# Computed effects of antibody swaps at a face of a bacterial PTS EIIB type-3 domain

The target was the PTS EIIB type-3 domain-containing protein from Bacillota. The binder was an antibody Fv, made of one heavy-chain and one light-chain variable domain. Residues are numbered sequentially along each chain as shown.

Target sequence: MKILLACNLGMSTSLLVEKIKEEAKKKNIDAEVDAVPFDKVALSVNQTDILLLGPQVRYLVNKFKDQFGDKIPVIEAMNMSDYALLKADNILRDAMDLYNKKK

Starting antibody: VH: QVHLVQSGSELKKPGASVKVSCKASGYSIADRRIKWVRQAPGQGLEWMGWISAFFGELAYAQGFTGRFVFSLDTSVDTAFLEISSLKTEDTGIYYCATYVYDDSGGGSGGGDGSTVWGRGTLVTVSS VL: QSVLTQPPSASGTPGQSVNISCSGSSSNIGSNPVYWYQQLPGTAPKLLIYRNNFRQSGVPDRFSGSKSDTSASLAISGLRSEDEADYYCATWDSNGSNMLFGGGTKLTVL

Backbone model:
């Protein structure tokens, strides 16, 4: 499966991606995890199972759901606290709960 | 509820032009990606492409890059398909469609909305 | 003709199961998610399945999708007379910009 983070790219984003990959491996989840700027999501949308928006672009969630909701099963903003504290286990758990609920 | 209301049937001669309209009610077209699909009589669905005001994007499928023009008029929440230099093989039903997210059910994304289709516009090109 | 190959027809009796196949290539089905549309007689198409196996909101769970390599299948269990329709598979082209439709399968419920 593919998990895509859409937020401002930087060292904290790169670190969060690596932490989510580690949590996925720990939980035996076969997941590809990447990050893109929020205005580049369209380039990856056909291959994305879970789109997680950074809290700073939470105001775009409904627009992303309207544009990509027929392509991406899960589109949500990350919890502000979990994002800021790099709680990849919480982020992955919440994303997977939503994804499994769709099936 | 969102409805896509399409313009009525058209009877045209080869070489003429036609402009099919697709009016959204219930939502602003400015937030929509409008898809266009053709169906010739007794045939299958044929993808024509799409247009969106969000990020200012559009795409035409192979075979629709010449005589076919998509446009939007957000002041009247209407998408348009214009076909110039009509040919008899342009005869068919022309559908517009869009995805609508529905948050009334407390959904999280993709599977919580629905795809809305217009009823189609029959364009007949006959000499 | 269509890049995606479907049988032109399928049939079953009420209560039976039926599968509708969709064959493509590595550049389309092999690389992109598959969608299924239902078109009831005289109506516009309706999305049933998106991204291989997710049901659209309001679609009964007797409709299911699957994908393997370069082909896909729509399964309909517990057939009902209202399932009599044309069914189209679809996927994105190699660039991901435009959709390719299968030729369609006319399902008859006898």
């Amino acid at each position: 499966m593919k998990i895509l983070l859409a937020c401002n790219l930087g060292m904290s984003t790169s670190l969060l991606v690596e932490k989510i990959k580690e949590e996925a491996k720990k939980k035996n989840i076969d997941a590809e995890v990447d990050a893109v700027p929020f205005d580049k999501v369209a380039l990856s949308v056909n291959q994305t199972d879970i789109l997680l928006l950074g809290p700073q672009v939470r105001y775009l969630v409904n627009k992303f759901k309207d544009q990509f909701g027929d392509k991406i099963p899960v589109i949500e903003a990350m919890n502000m606290s979990d994002y800021a504290l790099l709680k990849a286990d919480n982020i992955l758990r919440d994303a997977m709960d939503l994804y499994n609920k769709k099936k | 509820q969102v409805h896509l209301v399409q313009s009525g049937s058209e009877l045209k001669k080869p070489g003429a032009s036609v402009k099919v309209s697709c009016k959204a009610s219930g939502y602003s077209i400015a937030d929509r990606r409008i898809k266009w699909v053709r169906q010739a009589p007794g045939q299958g669905l044929e993808w024509m492409g799409w247009i969106s005001a969000f990020f200012g994007e559009l795409a035409y499928a192979q075979g629709f890059t010449g005589r076919f023009v998509f446009s939007l008029d957000t002041s009247v929440d209407t998408a348009f398909l214009e076909i110039s230099s009509l040919k008899t093989e342009d005869t068919g039903i022309y559908y517009c469609a869009t995805y609508v997210y529905d948050d009334s059910g407390g959904g999280s994304g993709g599977g919580d909305g629905s795809t809305v289709w217009g009823r189609g516009t029959l364009v007949t090109v006959s000499s | 003709q269509s890049v995606l190959t479907q049988p032109p027809s399928a049939s079953g009796t009420p209560g039976q199961s039926v599968n509708i196949s969709c064959s493509g290539s590595s550049s389309n089905i092999g690389s992109n998610p598959v969608y299924w549309y239902q078109q009831l007689p005289g109506t516009a198409p309706k999305l049933l399945i998106y991204r291989n196996n997710f049901r659209q909101s309001g679609v009964p769970d007797r409709f299911s999708g699957s994908k393997s390599d370069t082909s896909a299948s729509l399964a309909i269990s517990g057939l009902r007379s209202e399932d009599e329709a044309d069914y189209y598979c679809a996927t994105w082209d190699s660039n991901g910009s435009n959709m390719l439709f299968g030729g369609g399968t006319k399902l008859t419920v006898l």

All structures and outcomes here were computed, not measured, and only experiments could confirm them.

The modelled site combined helical residues (Ala42, Leu60 to Phe68, Leu98, Tyr99, Lys102) with nearby loops (Phe38, Asp39, Val45 to Asp49, Gly69 to Pro73, Lys103). It was rich in charge, with lysines and aspartates interleaved around small greasy patches. In the starting antibody, heavy-chain Asp31, Arg32 and Lys35 formed salt bridges with target Lys63, Asp66 and Asp70. Heavy-chain Phe54 and Phe55 lay nearby, against Lys63 and Gln67 and against Asp39. Light-chain Arg51 bonded to the target's 46–49 loop, and light-chain Phe54 covered Pro73, Tyr99, Lys102 and Lys103.

Each mutant below was compared with the parent, the best design up to that point.

## 1. Light-chain N53F

The first mutant carried one swap, light-chain N53F in CDR-L2. It was computed to be favorable and became the new parent. Asn53 had only grazed target Lys103, whereas Phe53 packed against it. Heavy-chain Phe55 also gained packing on target Phe38. The likely reason is that a large aromatic ring covers the long lysine side chain better than a small polar group.

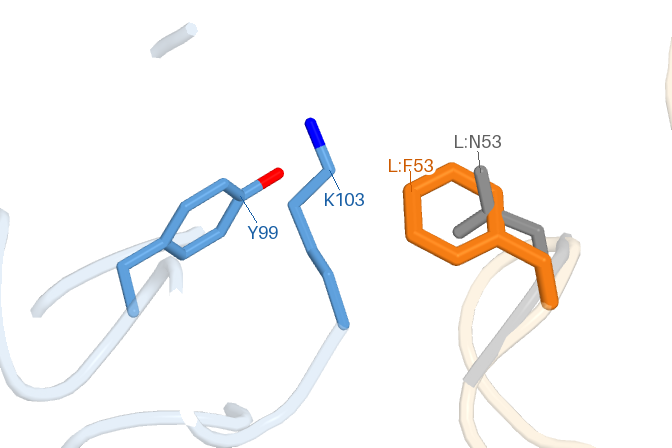
Close-up of light-chain N53F with the target's Tyr99 and Lys103; the old side chain is gray, the new one orange and the target's residues blue. Dashes in these pictures mark polar contacts in a single prediction; the text goes by what most predictions agree on, which may be fewer bonds.

## 2. Heavy-chain E57F, G110P and D112G

Three heavy-chain swaps were made together: E57F in CDR-H2, and G110P and D112G in CDR-H3. The mutant scored far below the parent, which was kept. Glu57 had lightly touched target Asp39 and Ala42; Phe57 packed on Ala42. Gly110 had bonded through its backbone to Pro73 and Lys102, while Pro110 only packed on Pro73 and Tyr99. Asp112 lost its salt bridge with Lys102. The whole pose shifted, and heavy-chain Tyr101 lost its hydrogen bonds to Lys65 and Asp66. Proline's rigid ring and limited backbone hydrogen bonding may have contributed, but the three effects cannot be separated.

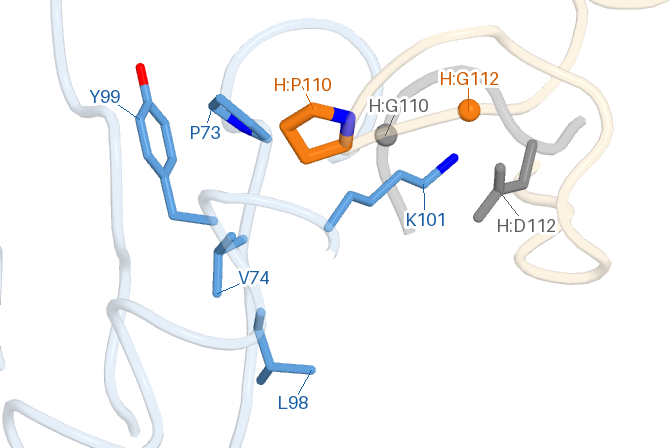
Close-up of heavy-chain G110P and D112G, with the old binder laid onto the new pose, and the target's Pro73, Val74, Leu98, Tyr99 and Lys101.

## 3. Heavy-chain F54L, E57Q and Y101R

This mutant combined F54L and E57Q in CDR-H2 with Y101R in CDR-H3. It scored above the parent and replaced it. Leu54 kept the packing of Phe54 on target Lys63, Phe64 and Gln67. Gln57 made a side-chain hydrogen bond to the backbone of Asp39, which Glu57 had barely touched. Tyr101 had bonded to Lys65 and Asp66; Arg101 instead formed a salt bridge with Asp66 and packed on Asn62 and Lys65. Some contacts elsewhere were lost, including light-chain Pro33 on Asn46. Trading a negative charge near Asp39 for a neutral one, and adding a positive charge beside Asp66, plausibly helped, though the swaps were not tested singly.

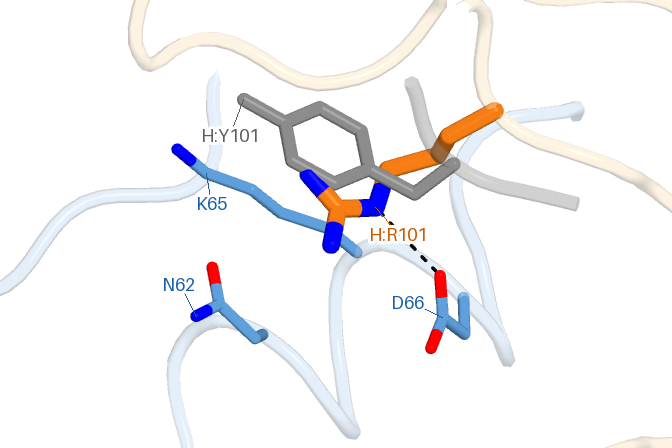
Close-up of heavy-chain Y101R with the target's Asn62, Lys65 and Asp66.

## 4. Heavy-chain L54K

Here the single swap was heavy-chain L54K in CDR-H2. It was computed to be unfavorable, and the parent stayed. Leu54 had packed on target Lys63, Phe64 and Gln67; Lys54 gave up that packing and sat close to Lys63. Nearby, the salt bridge between heavy-chain Asp31 and Lys63 disappeared, as did the backbone hydrogen bond from heavy-chain Arg32 to Gln67. Repulsion between two positive charges is the probable cause.

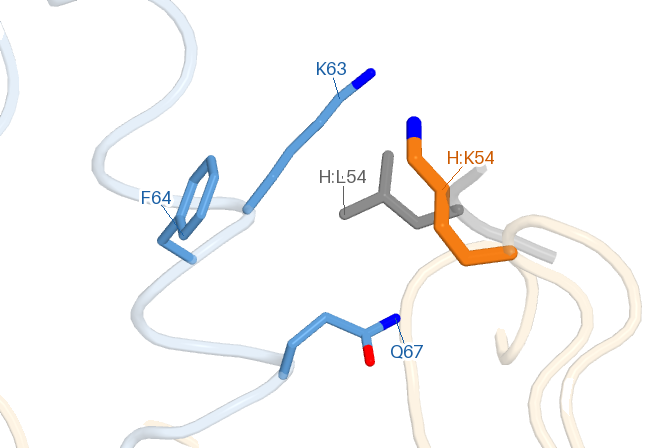
Close-up of heavy-chain L54K with the target's Lys63, Phe64 and Gln67.

## 5. Light-chain F54M

The next mutant replaced one CDR-L2 aromatic residue, light-chain F54M. It scored far below the parent, which was retained. Phe54 had packed on target Pro73, Tyr99, Lys102 and Lys103, but Met54 reached only Pro73 and Tyr99. Heavy-chain Arg101 also lost its packing on Asn62. Methionine is greasy too, so the loss probably reflects the missing aromatic ring, which suits both lysine side chains and neighboring Tyr99.

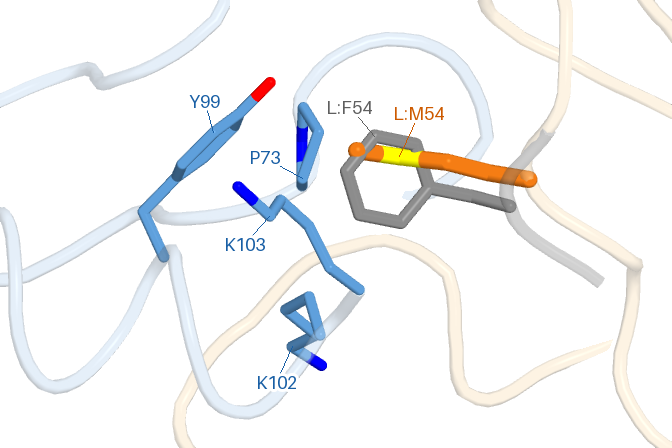
Close-up of light-chain F54M with the target's Pro73, Tyr99, Lys102 and Lys103.

## 6. Heavy-chain S108D

A single swap in CDR-H3, heavy-chain S108D, was modelled next. It was computed to be unfavorable and was not carried forward. Ser108 had made only light contact with target Lys65, Ile75, Glu76 and Leu98. Asp108 was no more engaged, brushing Pro73, Val74, Glu76, Leu98 and Lys101. On the light chain, Arg51 and Trp92 lost packing on Lys71, while Arg51 gained contacts with Gln47. A negative charge near Glu76 may be unwelcome, but Lys101 was also close, so the contacts explain the result only in part.

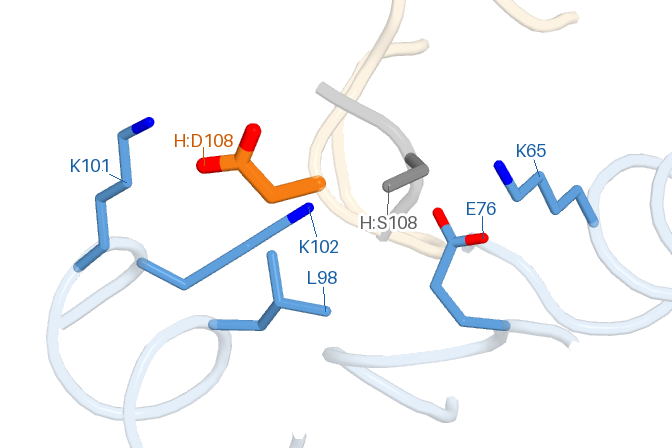
Close-up of heavy-chain S108D with the target's Lys65, Glu76, Leu98, Lys101 and Lys102.

## 7. Heavy-chain R32Y and F55Y, light-chain F53D

Three CDRs changed at once: heavy-chain R32Y in CDR-H1, heavy-chain F55Y in CDR-H2 and light-chain F53D in CDR-L2. The mutant scored far below the parent, which was kept. The model could not place it reliably on the target, so its new contacts are unknown. In the parent, Arg32 formed a salt bridge with target Asp66 and Phe55 packed among Phe38, Asp39, Leu60 and Phe64, while Phe53 covered Lys103. Losing the positive charge opposite Asp66 is one plausible contributor, but no swap can be singled out.

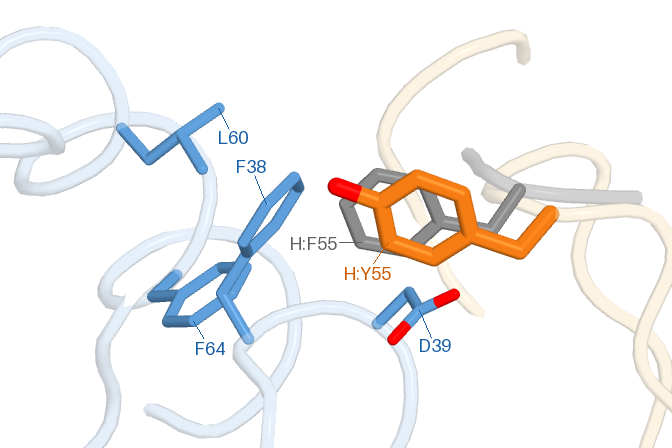
Close-up of heavy-chain F55Y with the target's Phe38, Asp39, Leu60 and Phe64.

## 8. Heavy-chain R101D and G110Y

This mutant paired two CDR-H3 swaps, heavy-chain R101D and G110Y. It was computed to be strongly unfavorable, leaving the parent in place. No dependable pose emerged, so only the old contacts can be described. Arg101 had formed a salt bridge with target Asp66 and packed on Asn62 and Lys65; Gly110 had bonded through its backbone to Pro73 and Lys102. Aspartate at 101 would put a negative charge where Arg101 had met Asp66, a likely source of repulsion, though the share due to G110Y is unknown.

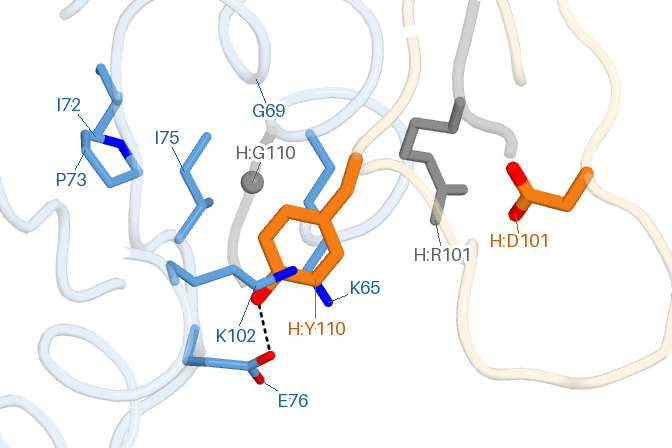
Close-up of heavy-chain G110Y and R101D with the target's Lys65, Gly69, Ile72, Pro73, Ile75, Glu76 and Lys102.

## 9. Heavy-chain Y99G and R101S, light-chain Y35F

The swaps here were heavy-chain Y99G and R101S in CDR-H3 and light-chain Y35F in CDR-L1. Together they scored far below the parent, which remained. Again the predicted placement was too uncertain to read. Tyr99 had packed on target Asp66, Gly69 and Asp70, and Arg101 had held Asp66 through a salt bridge; light-chain Tyr35 had made only glancing contact with Asn46, Asp70 and Lys71. Y99G and R101S removed both bulk and charge, which may account for much of the drop, but the swaps were not separated.

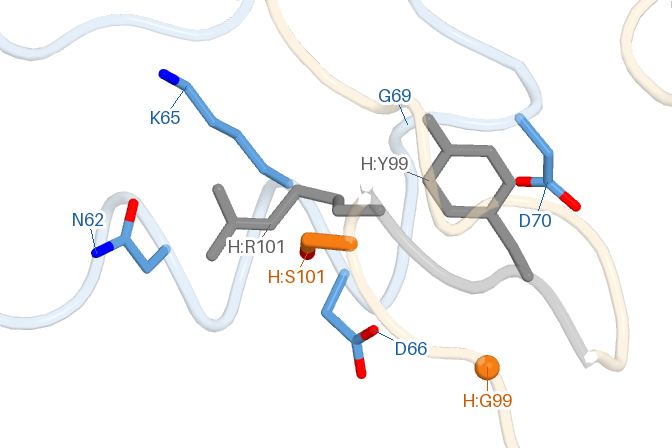
Close-up of heavy-chain Y99G and R101S with the target's Asn62, Lys65, Asp66, Gly69 and Asp70.

## 10. Light-chain G96L

One CDR-L3 swap was made, light-chain G96L. It was computed to be unfavorable, so the parent was unchanged. Gly96 had formed a backbone hydrogen bond to target Asn46; Leu96 made no lasting contact with the target. Light-chain Asn32 also lost its hydrogen bond to Gln47, Tyr50 its packing on Lys71 and Phe53 its packing on Lys103. The added bulk probably disturbed a close backbone approach.

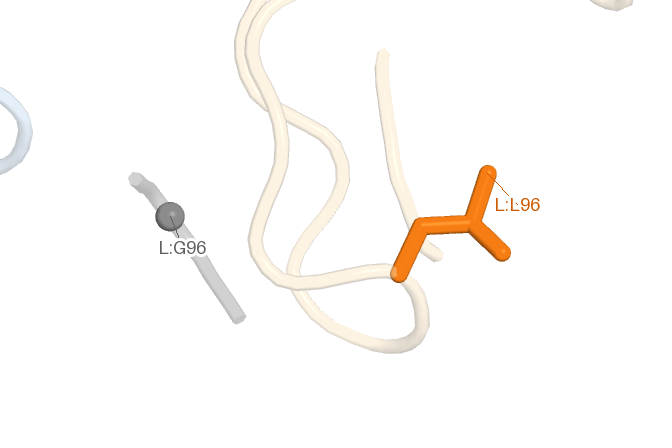
Close-up of light-chain G96L, with the old binder laid onto the new pose; no target residue is close enough to be drawn.

## 11. Heavy-chain G111S

In CDR-H3, heavy-chain G111S was the only swap. The mutant scored below the parent and was set aside. Gly111 had shared a backbone-to-backbone hydrogen bond with target Gly69. Ser111 packed on Lys65 and made a backbone hydrogen bond to Lys102 instead, while neighboring Gly110 lost its backbone bonds to Pro73 and Lys102. Even a small side chain seems to have been enough to rearrange this tightly placed loop.

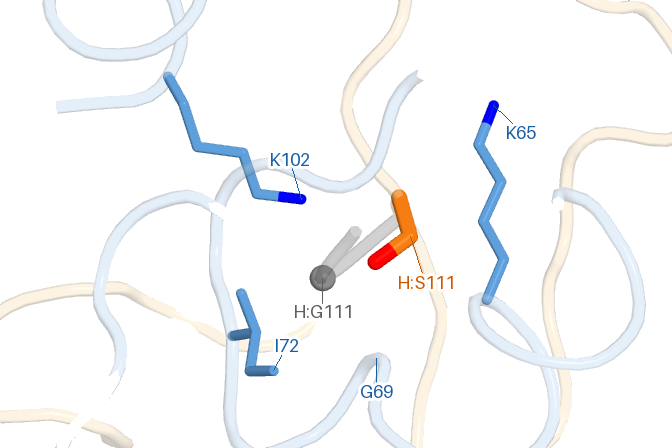
Close-up of heavy-chain G111S with the target's Lys65, Gly69, Ile72 and Lys102.

## 12. Heavy-chain L54Y and light-chain G96Y

This mutant joined heavy-chain L54Y to light-chain G96Y. It was computed to be unfavorable, and the parent was retained. Tyr54 still packed on target Lys63, Phe64 and Gln67, but heavy-chain Phe55 lost its packing on Leu60 and Phe64. Tyr96 found no stable partner, and the backbone bond from Gly96 to Asn46 was gone. The larger side chains may have crowded both sites, although their effects were not isolated.

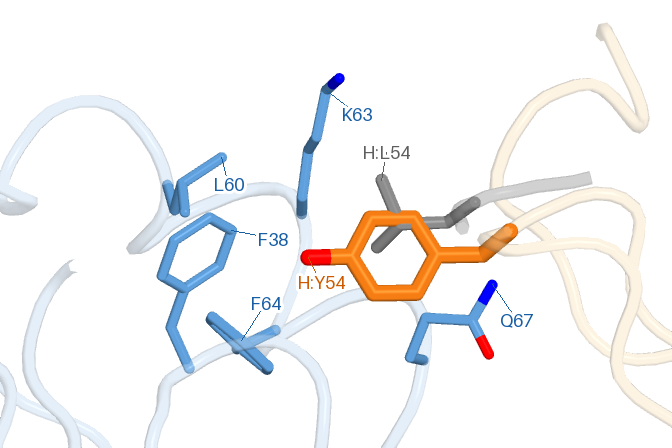
Close-up of heavy-chain L54Y with the target's Phe38, Leu60, Lys63, Phe64 and Gln67.

## 13. Heavy-chain G109W and D112Y, light-chain G96H

Two CDR-H3 swaps, heavy-chain G109W and D112Y, were combined with light-chain G96H. The result scored below the parent, which stayed. Gly109 had only skimmed the target, whereas Trp109 packed on Leu98, Lys101 and Lys102. Tyr112 packed on Lys102 in place of the salt bridge made by Asp112. His96 lost the backbone bond to Asn46, and heavy-chain Gly110 lost its backbone pairing with Pro73. The new aromatic contacts evidently did not make up for the losses, but which swap cost most is unclear.

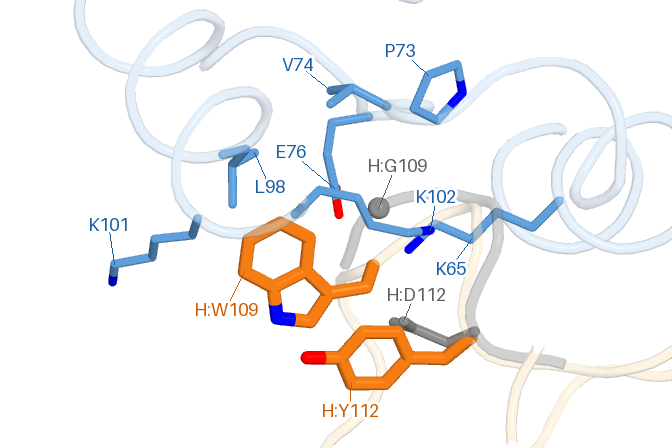
Close-up of heavy-chain G109W and D112Y with the target's Lys65, Pro73, Val74, Glu76, Leu98, Lys101 and Lys102.

## 14. Heavy-chain D112G and light-chain N95S

The mutant held heavy-chain D112G in CDR-H3 and light-chain N95S in CDR-L3. It scored above the parent and took its place. Asp112 had formed a salt bridge with target Lys102; Gly112 made no steady contact. Residue 95 did not engage the target before or after. Light-chain Tyr35 gained packing on Lys71, while heavy-chain Gly110 lost its backbone pairing with Pro73. These contacts do not explain the gain, and the two swaps cannot be told apart.

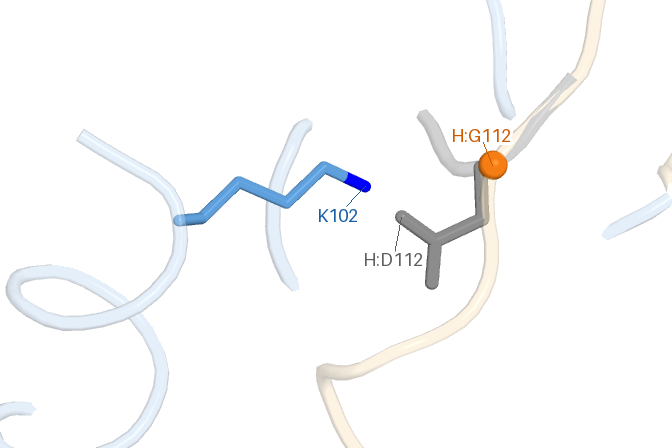
Close-up of heavy-chain D112G with the target's Lys102.

## 15. Heavy-chain L54V and R101K

Two conservative heavy-chain swaps were tried together, L54V and R101K. The mutant was computed to be unfavorable and was not adopted. Val54 kept its packing on target Lys63 and Gln67 but lost Phe64. Lys101 preserved the salt bridge with Asp66 but no longer packed on Asn62. Gly110 and Gly111 regained backbone pairing with Pro73 and Gly69. Shorter side chains with less reach are a reasonable explanation, shared between the two positions.

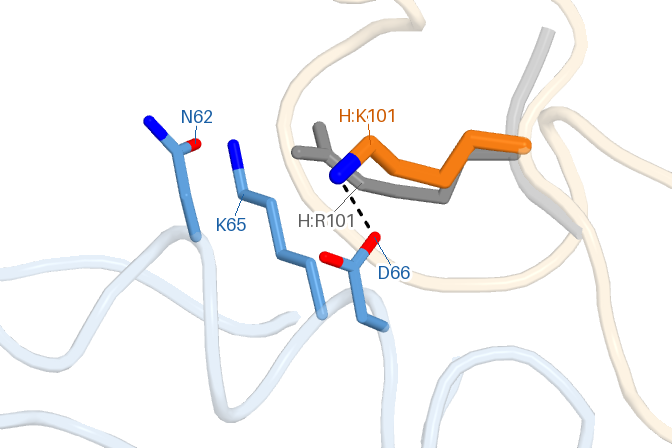
Close-up of heavy-chain R101K with the target's Asn62, Lys65 and Asp66.

## 16. Light-chain R51V

The swap was light-chain R51V in CDR-L2. It scored far below the parent, which was kept, and its predicted pose was unreliable. Arg51 had formed side-chain hydrogen bonds to the backbone of target Asn46, Gln47 and Thr48, a salt bridge with Asp49, and packing on Thr48, Asp49 and Pro73. Valine has neither the charge nor the polar groups to replace these, which probably explains the size of the drop.

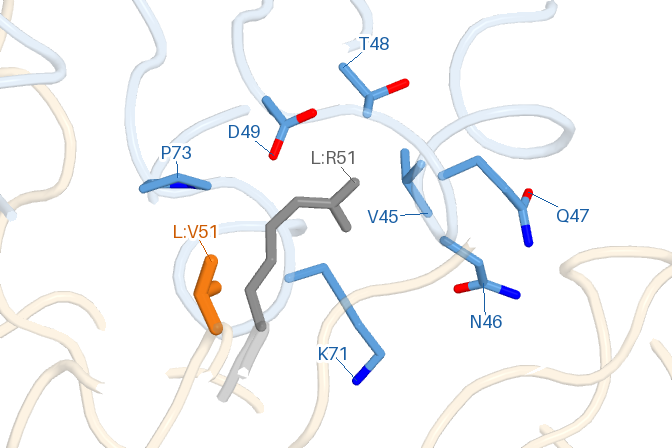
Close-up of light-chain R51V, with the variant laid onto the earlier design's pose, and the target's Val45, Asn46, Gln47, Thr48, Asp49, Lys71 and Pro73.

## Best design and what the target favors

The best design was the mutant with heavy-chain D112G and light-chain N95S, which also carried light-chain N53F and heavy-chain F54L, E57Q and Y101R. It scored far above the starting antibody, with a confidently predicted interface.

Final antibody: VH: QVHLVQSGSELKKPGASVKVSCKASGYSIADRRIKWVRQAPGQGLEWMGWISALFGQLAYAQGFTGRFVFSLDTSVDTAFLEISSLKTEDTGIYYCATYVRDDSGGGSGGGGGSTVWGRGTLVTVSS VL: QSVLTQPPSASGTPGQSVNISCSGSSSNIGSNPVYWYQQLPGTAPKLLIYRNFFRQSGVPDRFSGSKSDTSASLAISGLRSEDEADYYCATWDSSGSNMLFGGGTKLTVL

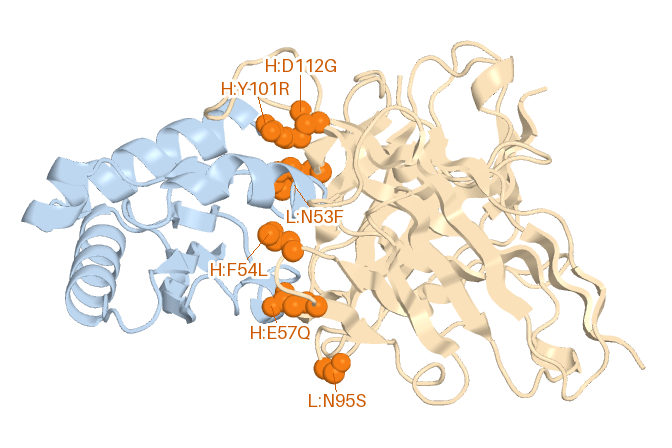
The whole final complex, with the target pale blue, the binder pale orange and the side chains that differ from the start shown as orange spheres.

The predictions favored a binder that matched the target's charges and covered its lysines with aromatic rings. The clearest evidence came from single swaps on the light chain. Position 51 needed arginine, for the 46–49 loop and Asp49. Position 54 needed phenylalanine rather than methionine, and position 53 gained from phenylalanine over asparagine, both beside Lys103.

On the heavy chain, position 54 favored a medium-sized greasy residue over Lys63, Phe64 and Gln67. Lysine was unfavorable there on its own; tyrosine and valine also fared worse, but only alongside other swaps. Position 101 appeared to favor arginine facing Asp66, with lysine, serine and aspartate all scoring lower in combinations. Arg32 and Phe55 made extensive contacts, but their replacement was tested only together.

Glycine was favored at light-chain 96 and heavy-chain 111, where single swaps to leucine and serine were unfavorable. Bulk at heavy-chain 109 and 110 is a tentative thing to avoid, since it was tested only in combinations. Aspartate at heavy-chain 108 was also unfavorable.

Finally, a visible salt bridge was not always worth keeping: the one from heavy-chain Asp112 to Lys102 was absent from the best design. Glycine there appeared in both a far weaker mutant and the best one, so its own effect remains open.